The target is a GIY-YIG domain-containing protein.

Target sequence: METYSVYIITNKPKGVLYIGVTKDLKRRIRQHKNKVHPTTFSARYNLNILVYFENHEEKESALLREKRIKKWNRDWKVELIEKTNPNWEDLISEIK

Starting nanobody, numbered sequentially: EVQLVESGGGLVQAGGSLRLSCVASGIDIERHPMAWYRQPPGNERDWVATILGSIADYADSVKGRFTVSRDNAKNTLYLQMNSLEPEDTATYYCWDLRNAIWGQGTLVTVSS

A model of the two together, with the target as the first chain:
């Protein structure tokens, strides 16, 4: 079963947020941590802590969700994170 | 082991209402993003609604007619479906977005 992950990374608790979508979450987070693309927004702000993720079976659903979350005000994005991850822990070990 | 069990499906006339339930075990639904999907006969699964905390999101085709909610004490996700149309006929599934786990599904048939 192939899934698409919508995820949020940050540099620190309540820090700068980046929302992305990927077919391979573990690989994508490792890329962020290793700064494989050093000129990107996420690399320049040291965004490499996975603080939220959700899985979608369909690409269209994931892309729509990402688009909607990106337009939310910051308080809603923070609520999304804190309901599942109140301590802003790195969730990389929870990726299957 | 995570398990999701849907119920509440059945036959209903167009314009009618049904409430679907999804009882979860092995997770705390308060802490997981949860969704409803549906699969019309002979078609692929379509996203219906997603909820986490106080934030719910809906597909355009159901907005204003369907409401997703949950009862954390019963660890149960709900889908209230109003103003049902024949096009809403489908097997409805709940989905745990964190664990990527489906329930077994419950059939809703809307007759004209």
């Amino acid at each position: 079963m192939e899934t698409y992950s919508v995820y949020i990374i940050t540099n620190k608790p309540k820090g700068v947020l980046y929302i992305g979508v990927t077919k391979d979450l573990k690989r994508r987070i490792r890329q962020h941590k290793n700064k494989v693309h050093p000129t990107t927004f996420s690399a320049r702000y040291n965004l490499n802590i996975l603080v939220y993720f959700e899985n979608h079976e369909e690409k269209e659903s994931a892309l729509l969700r990402e688009k909607r979350i990106k337009k939310w005000n910051r308080d809603w994005k923070v609520e999304l994170i804190e309901k599942t991850n109140p301590n802003w822990e790195d969730l990389i070990s929870e990726i299957k | 082991e995570v398990q999701l069990v849907e119920s509440g499906g059945g036959l209903v006339q167009a314009g009618g209402s049904l409430r679907l339930s999804c009882v979860a075990s092995g997770i705390d639904i308060e802490r997981h993003p949860m969704a409803w999907y549906r699969q019309p006969p002979g078609n692929e699964r379509d996203w219906v609604a997603t909820i986490l905390g106080s934030i719910a999101d809906y597909a355009d085709s159901v907005k204003g007619r369907f409401t997703v909610s949950r009862d954390n004490a019963k660890n149960t996700l709900y889908l209230q479906m109003n103003s049902l149309e024949p096009e809403d006929t489908a097997t409805y599934y709940c989905w745990d977005l964190r664990n990527a786990i489906w329930g077994q599904g419950t059939l809703v048939t809307v007759s004209s």

All structures and binding outcomes here come from computation, not from measurement.

## Mutant 1: E30→P/P33→F

These CDR1 mutations are predicted to destabilize the complex greatly. The original residues only graze the target, E30 at K83 and P33 at Y52, E54 and T84, yet the mutant has no reliable pose. Moving a proline may distort the loop, or phenylalanine may be too bulky.

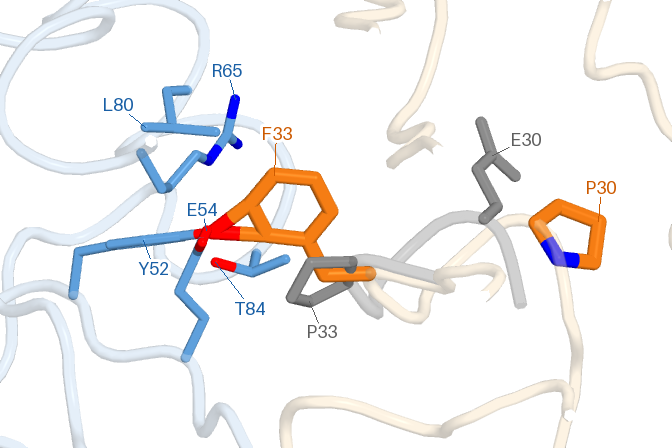
E30→P/P33→F near target Y52, E54 and T84, with old side chains gray, new ones orange and target residues blue. Here and below, any dashes link polar atoms that lie close in one sampled model; some don't hold up in repeat predictions, and the text doesn't count them.

## Mutant 2: H32→S

Predicted binding is stronger, and this CDR1 mutation is kept. The histidine brushes target T84, while serine makes no lasting contact. Binder W95 gains packing against target E57, so the smaller residue may help indirectly by letting the nanobody settle.

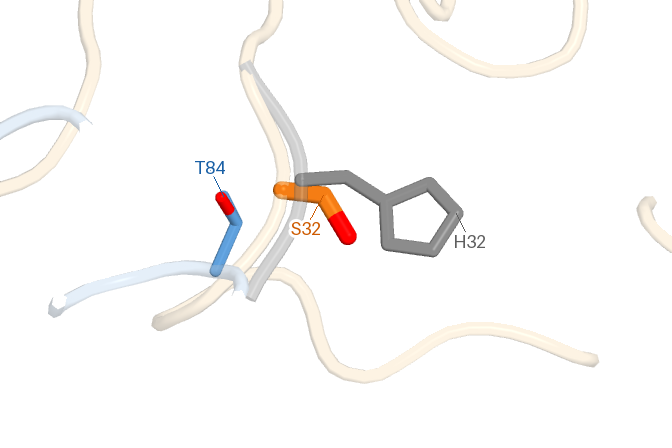
H32→S beside target T84.

## Mutant 3: R31→D/T50→G

The predicted effect is strongly negative, and the pair is dropped. Beforehand, R31 in CDR1 lightly touches target K83 and T84, and T50 in CDR2 rests against target R65. The mutant's pose is too uncertain to read, though glycine may loosen the strand leading into CDR2.

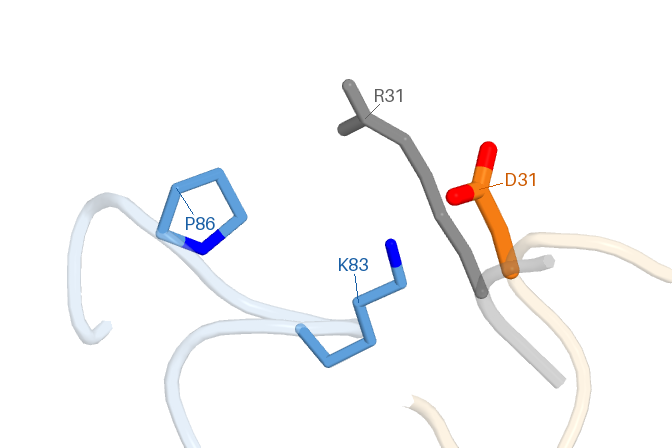
R31→D near target K83 and P86.

## Mutant 4: T50→V/N99→E

Predicted binding is weaker than for the best design so far. Valine keeps the packing on target R65. In CDR3, E99 turns a glancing contact with target K96 into a salt bridge and a backbone hydrogen bond, and binder D57 pairs with target R65. However, binder Y37 loses its hydrogen bond to target S61, and binder A100 leaves target N55. These losses may outweigh the new charge pairs.

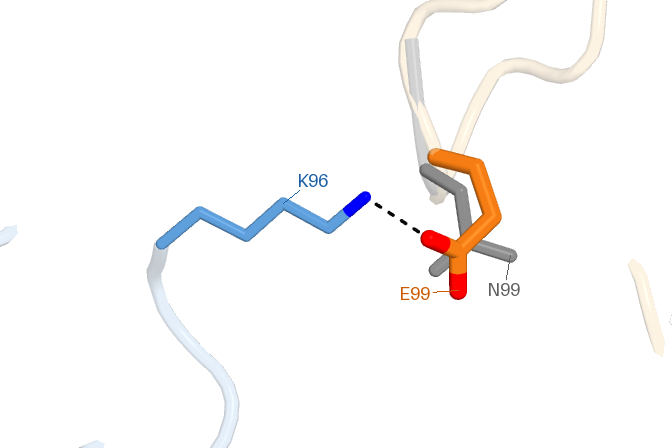
N99→E beside target K96.

## Mutant 5: P33→T/D57→E

This pair is predicted to stabilize the complex and is carried forward. T33 hydrogen-bonds to target Y52, which proline only grazes. In CDR2, D57 packs and forms a salt bridge with target R68. The longer glutamate keeps both interactions, adds a salt bridge to target R65, and packs and hydrogen-bonds with target W72.

Binder K63 also ends its unfavorable approach to target R68. The price is binder E30's salt bridge to target K83 and binder L52's packing on target Y52.

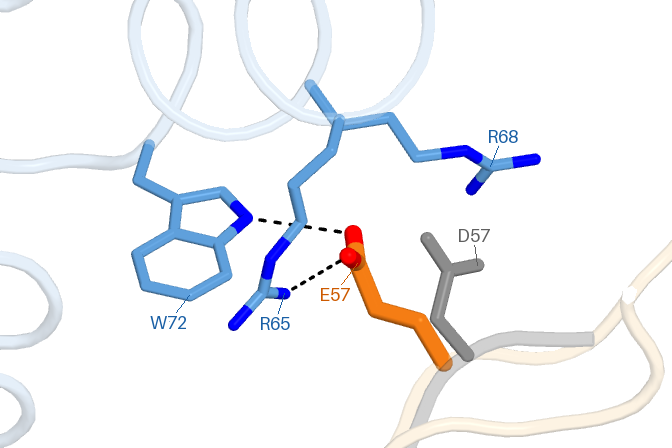
D57→E among target R65, R68 and W72.

## Mutant 6: L97→R/R98→Q

Predicted binding is much weaker with this CDR3 pair. R97 keeps leucine's backbone hydrogen bonds to target N55, packs on target H56 and forms a salt bridge with target E54, but brings positive charge near target R65. Q98 gains a hydrogen bond to target Y52 while giving up arginine's packing on target F53 and salt bridge to target E94. The positive charge seems better placed at 98, although either mutation could be responsible.

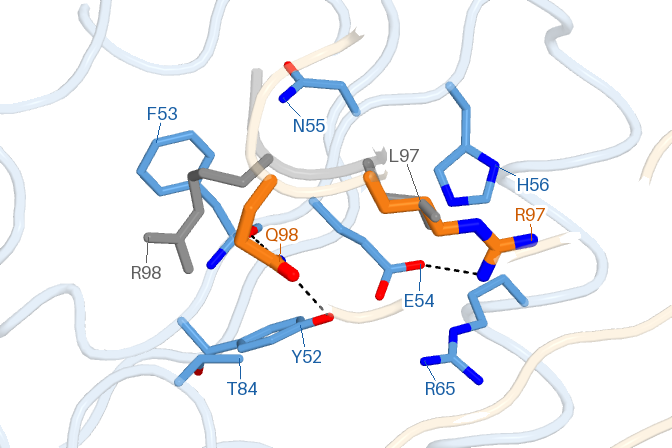
L97→R/R98→Q with target Y52 through H56 and R65.

## Mutant 7: T50→A/L97→M

The mutations are predicted to destabilize the complex substantially. Alanine loses threonine's faint contact with target R65, while methionine retains leucine's contacts and adds target H56. Elsewhere, binder W47 stops packing on target R68, W95 stops packing on target N55, and W102 loses its hydrogen bond to target E57. Binder K63 also nears target R68 again. Such scattered changes suggest a poorer overall fit.

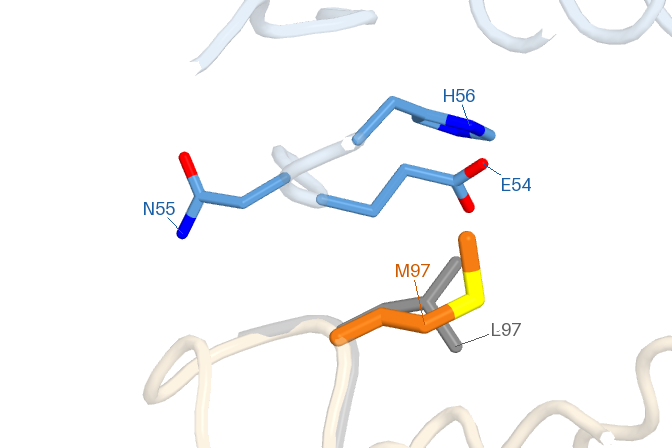
L97→M beside target E54, N55 and H56.

## Mutant 8: L52→T/R98→W

The predicted effect is strongly negative, with no dependable pose. L52 in CDR2 normally lies against target L80, K83 and T84, a surface that may suit polar threonine less well. Tryptophan at 98 cannot reproduce arginine's salt bridge to target E94.

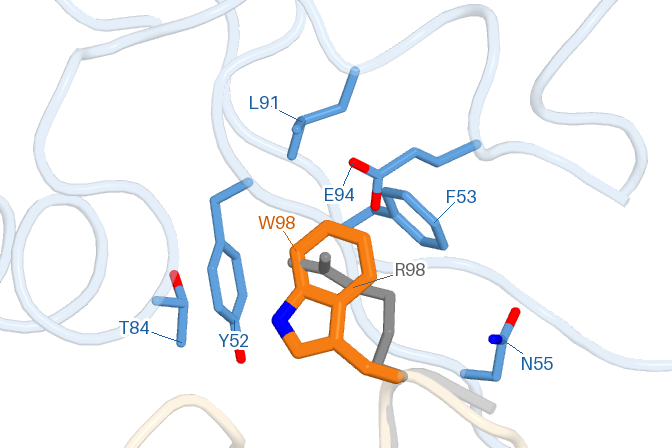
R98→W overlaid on the earlier design's pose, near target F53, N55 and E94.

## Mutant 9: I55→G

On its own, this CDR2 mutation makes predicted binding far weaker. Isoleucine packs against target W72, W76 and E79, whereas glycine holds no stable contact. Binder L52 trades target K83 and T84 for W72, binder E30 gains a backbone hydrogen bond to K83, and binder R70 comes unfavorably close to that lysine. The loop appears to shift without its hydrophobic anchor.

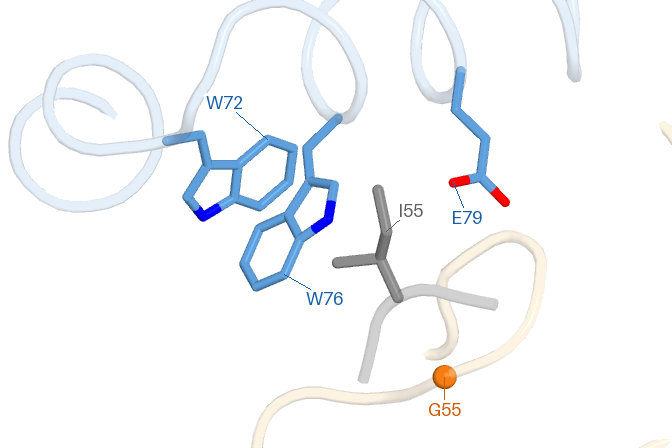
I55→G facing target W72, W76 and E79.

## Mutant 10: L97→Y

The predicted effect is positive, making this the best design so far. Tyrosine preserves the packing on target E54 and the backbone hydrogen bonds to target N55, and adds packing on target H56. Arginine and methionine also reach H56 in their unsuccessful pairs, so reaching it is no guarantee. A flat, uncharged ring may fit this strand particularly well.

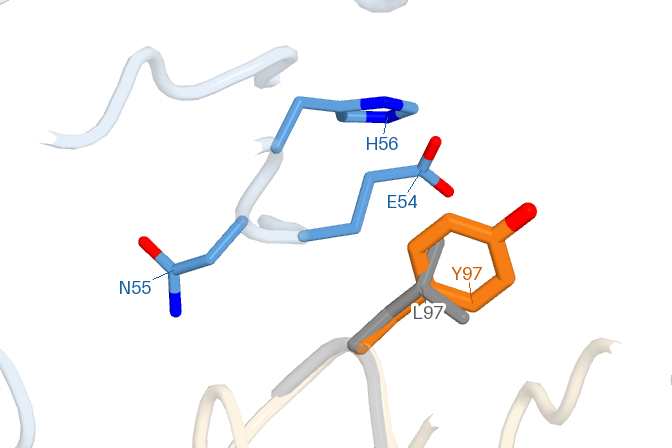
L97→Y beside target E54, N55 and H56.

## Mutant 11: R31→K/I55→V

Although conservative, these mutations are predicted to destabilize the complex greatly. Lysine still skims target K83 and T84 but loses arginine's light contact with target P86. Valine keeps target W76 and loses W72 and E79. Given the glycine result, an underfilled site at 55 is the likelier cause.

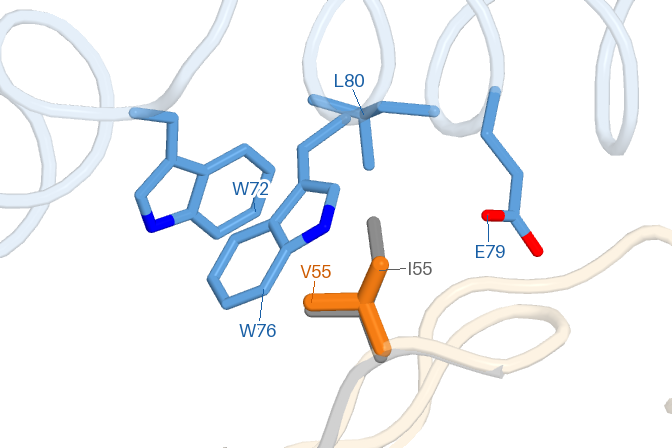
I55→V near target W72, W76, E79 and L80.

## Mutant 12: M34→L/L52→V

Predicted binding is stronger, and both mutations stay. Neither methionine nor leucine at CDR1 position 34 holds a target contact. V52 keeps target L80 but gives up K83 and T84. The contacts do not explain the gain, and neither mutation is tested alone.

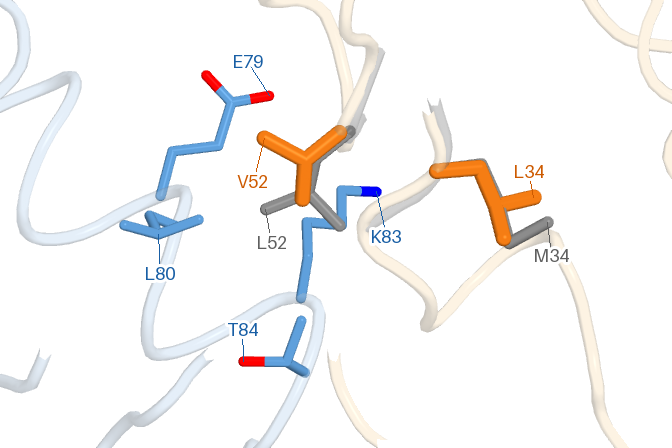
M34→L/L52→V with target E79, L80, K83 and T84.

## Mutant 13: T33→R/R98→W

This pair has a strongly negative predicted effect and yields no trustworthy pose. It removes the threonine that hydrogen-bonds to target Y52 and the arginine that links target F53 and E94. Both mutants containing W98 lack a clear pose, which casts suspicion on it, but each carries a second mutation.

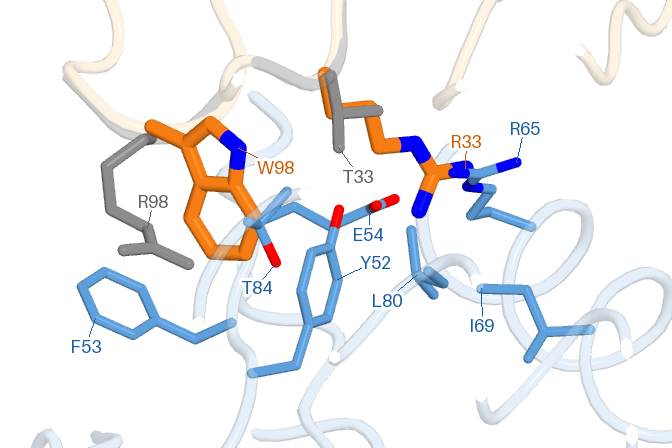
T33→R/R98→W overlaid on the earlier design's pose, near target Y52, F53 and E54.

## Mutant 14: E57→I/N99→L

Predicted binding is far weaker. Isoleucine abandons glutamate's contacts with target R65, R68 and W72 and lies against target E60 and S61 instead. Position 99 moves from skimming target N55 and K96 to skimming T84. The nanobody appears to reorient, plausibly because a nonpolar side chain cannot pair with the arginines.

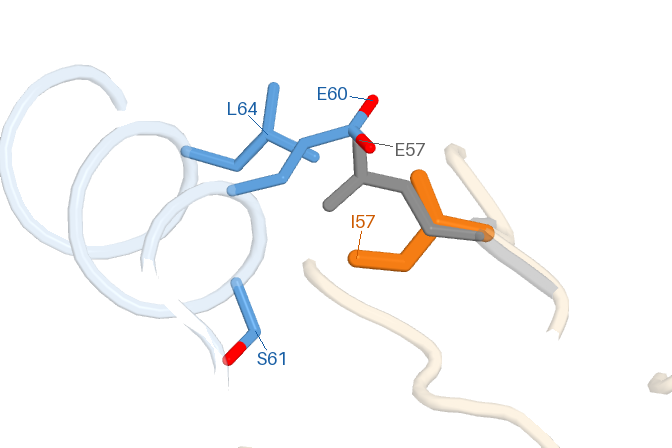
E57→I near target E60, S61 and L64, with the old binder overlaid on the new pose.

## Mutant 15: I55→F

This mutation is predicted to destabilize the complex severely. Phenylalanine touches the same target W72, W76 and E79 as isoleucine, so the contacts alone give no explanation. With smaller residues also faring badly, the site probably depends on isoleucine's size and branched shape.

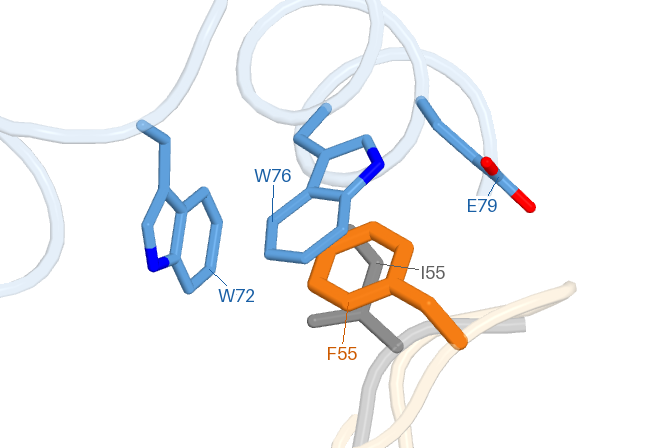
I55→F against target W72, W76 and E79.

## Mutant 16: T33→P

Restoring the starting proline has a negative predicted effect, so threonine stays. Proline packs on target Y52 but cannot make threonine's hydrogen bond to it. This single mutation shows that T33 contributes in its own right in this design, probably through that bond.

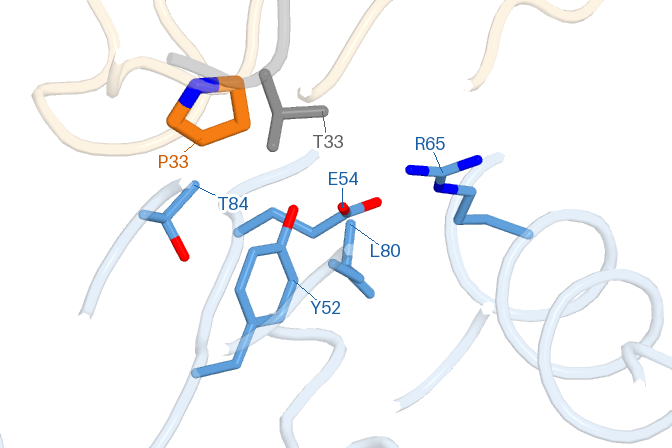
T33→P near target Y52, E54 and T84.

## Final design

The overall best is mutant 12, which carries H32→S/P33→T/M34→L/L52→V/D57→E/L97→Y. Its predicted binding is much stronger than the starting nanobody's, and its interface is modelled with confidence.

Final sequence: EVQLVESGGGLVQAGGSLRLSCVASGIDIERSTLAWYRQPPGNERDWVATIVGSIAEYADSVKGRFTVSRDNAKNTLYLQMNSLEPEDTATYYCWDYRNAIWGQGTLVTVSS

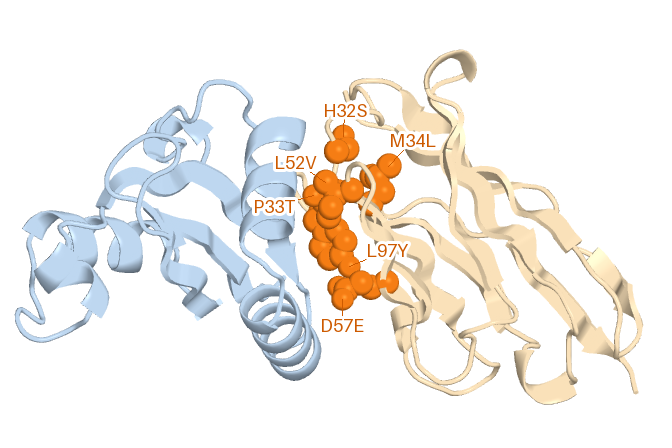
The final complex, with the target pale blue, the binder pale orange and side chains that differ from the start as orange spheres.

## What the target wants

Along the target's Y52–H56 strand, the predictions favor backbone hydrogen bonds from CDR3 to N55, supported by suitable side chains. These are tyrosine at binder 97 for target E54 and H56, arginine at 98 for target F53 and E94, and a small hydroxyl residue at 33 for target Y52. Binder W95 and W102 cover target N55 and E57.

On the helical side, they favor isoleucine at binder 55 against target W72 and W76, and a long acidic residue at 57 between target R65 and R68. A compact hydrophobic residue at 52 covers target L80. Binder S54 hydrogen-bonds to target E79 and Y37 to target S61, though neither is mutated. Binder 32 does better with serine than histidine.

The clearest things to avoid are shrinking or enlarging binder I55 and returning position 33 to proline. Paired mutations also argue, less directly, against removing the charge at binder 57 or 98, placing large side chains at 33, or replacing T50. An added salt bridge does not ensure stronger predicted binding when established contacts are lost.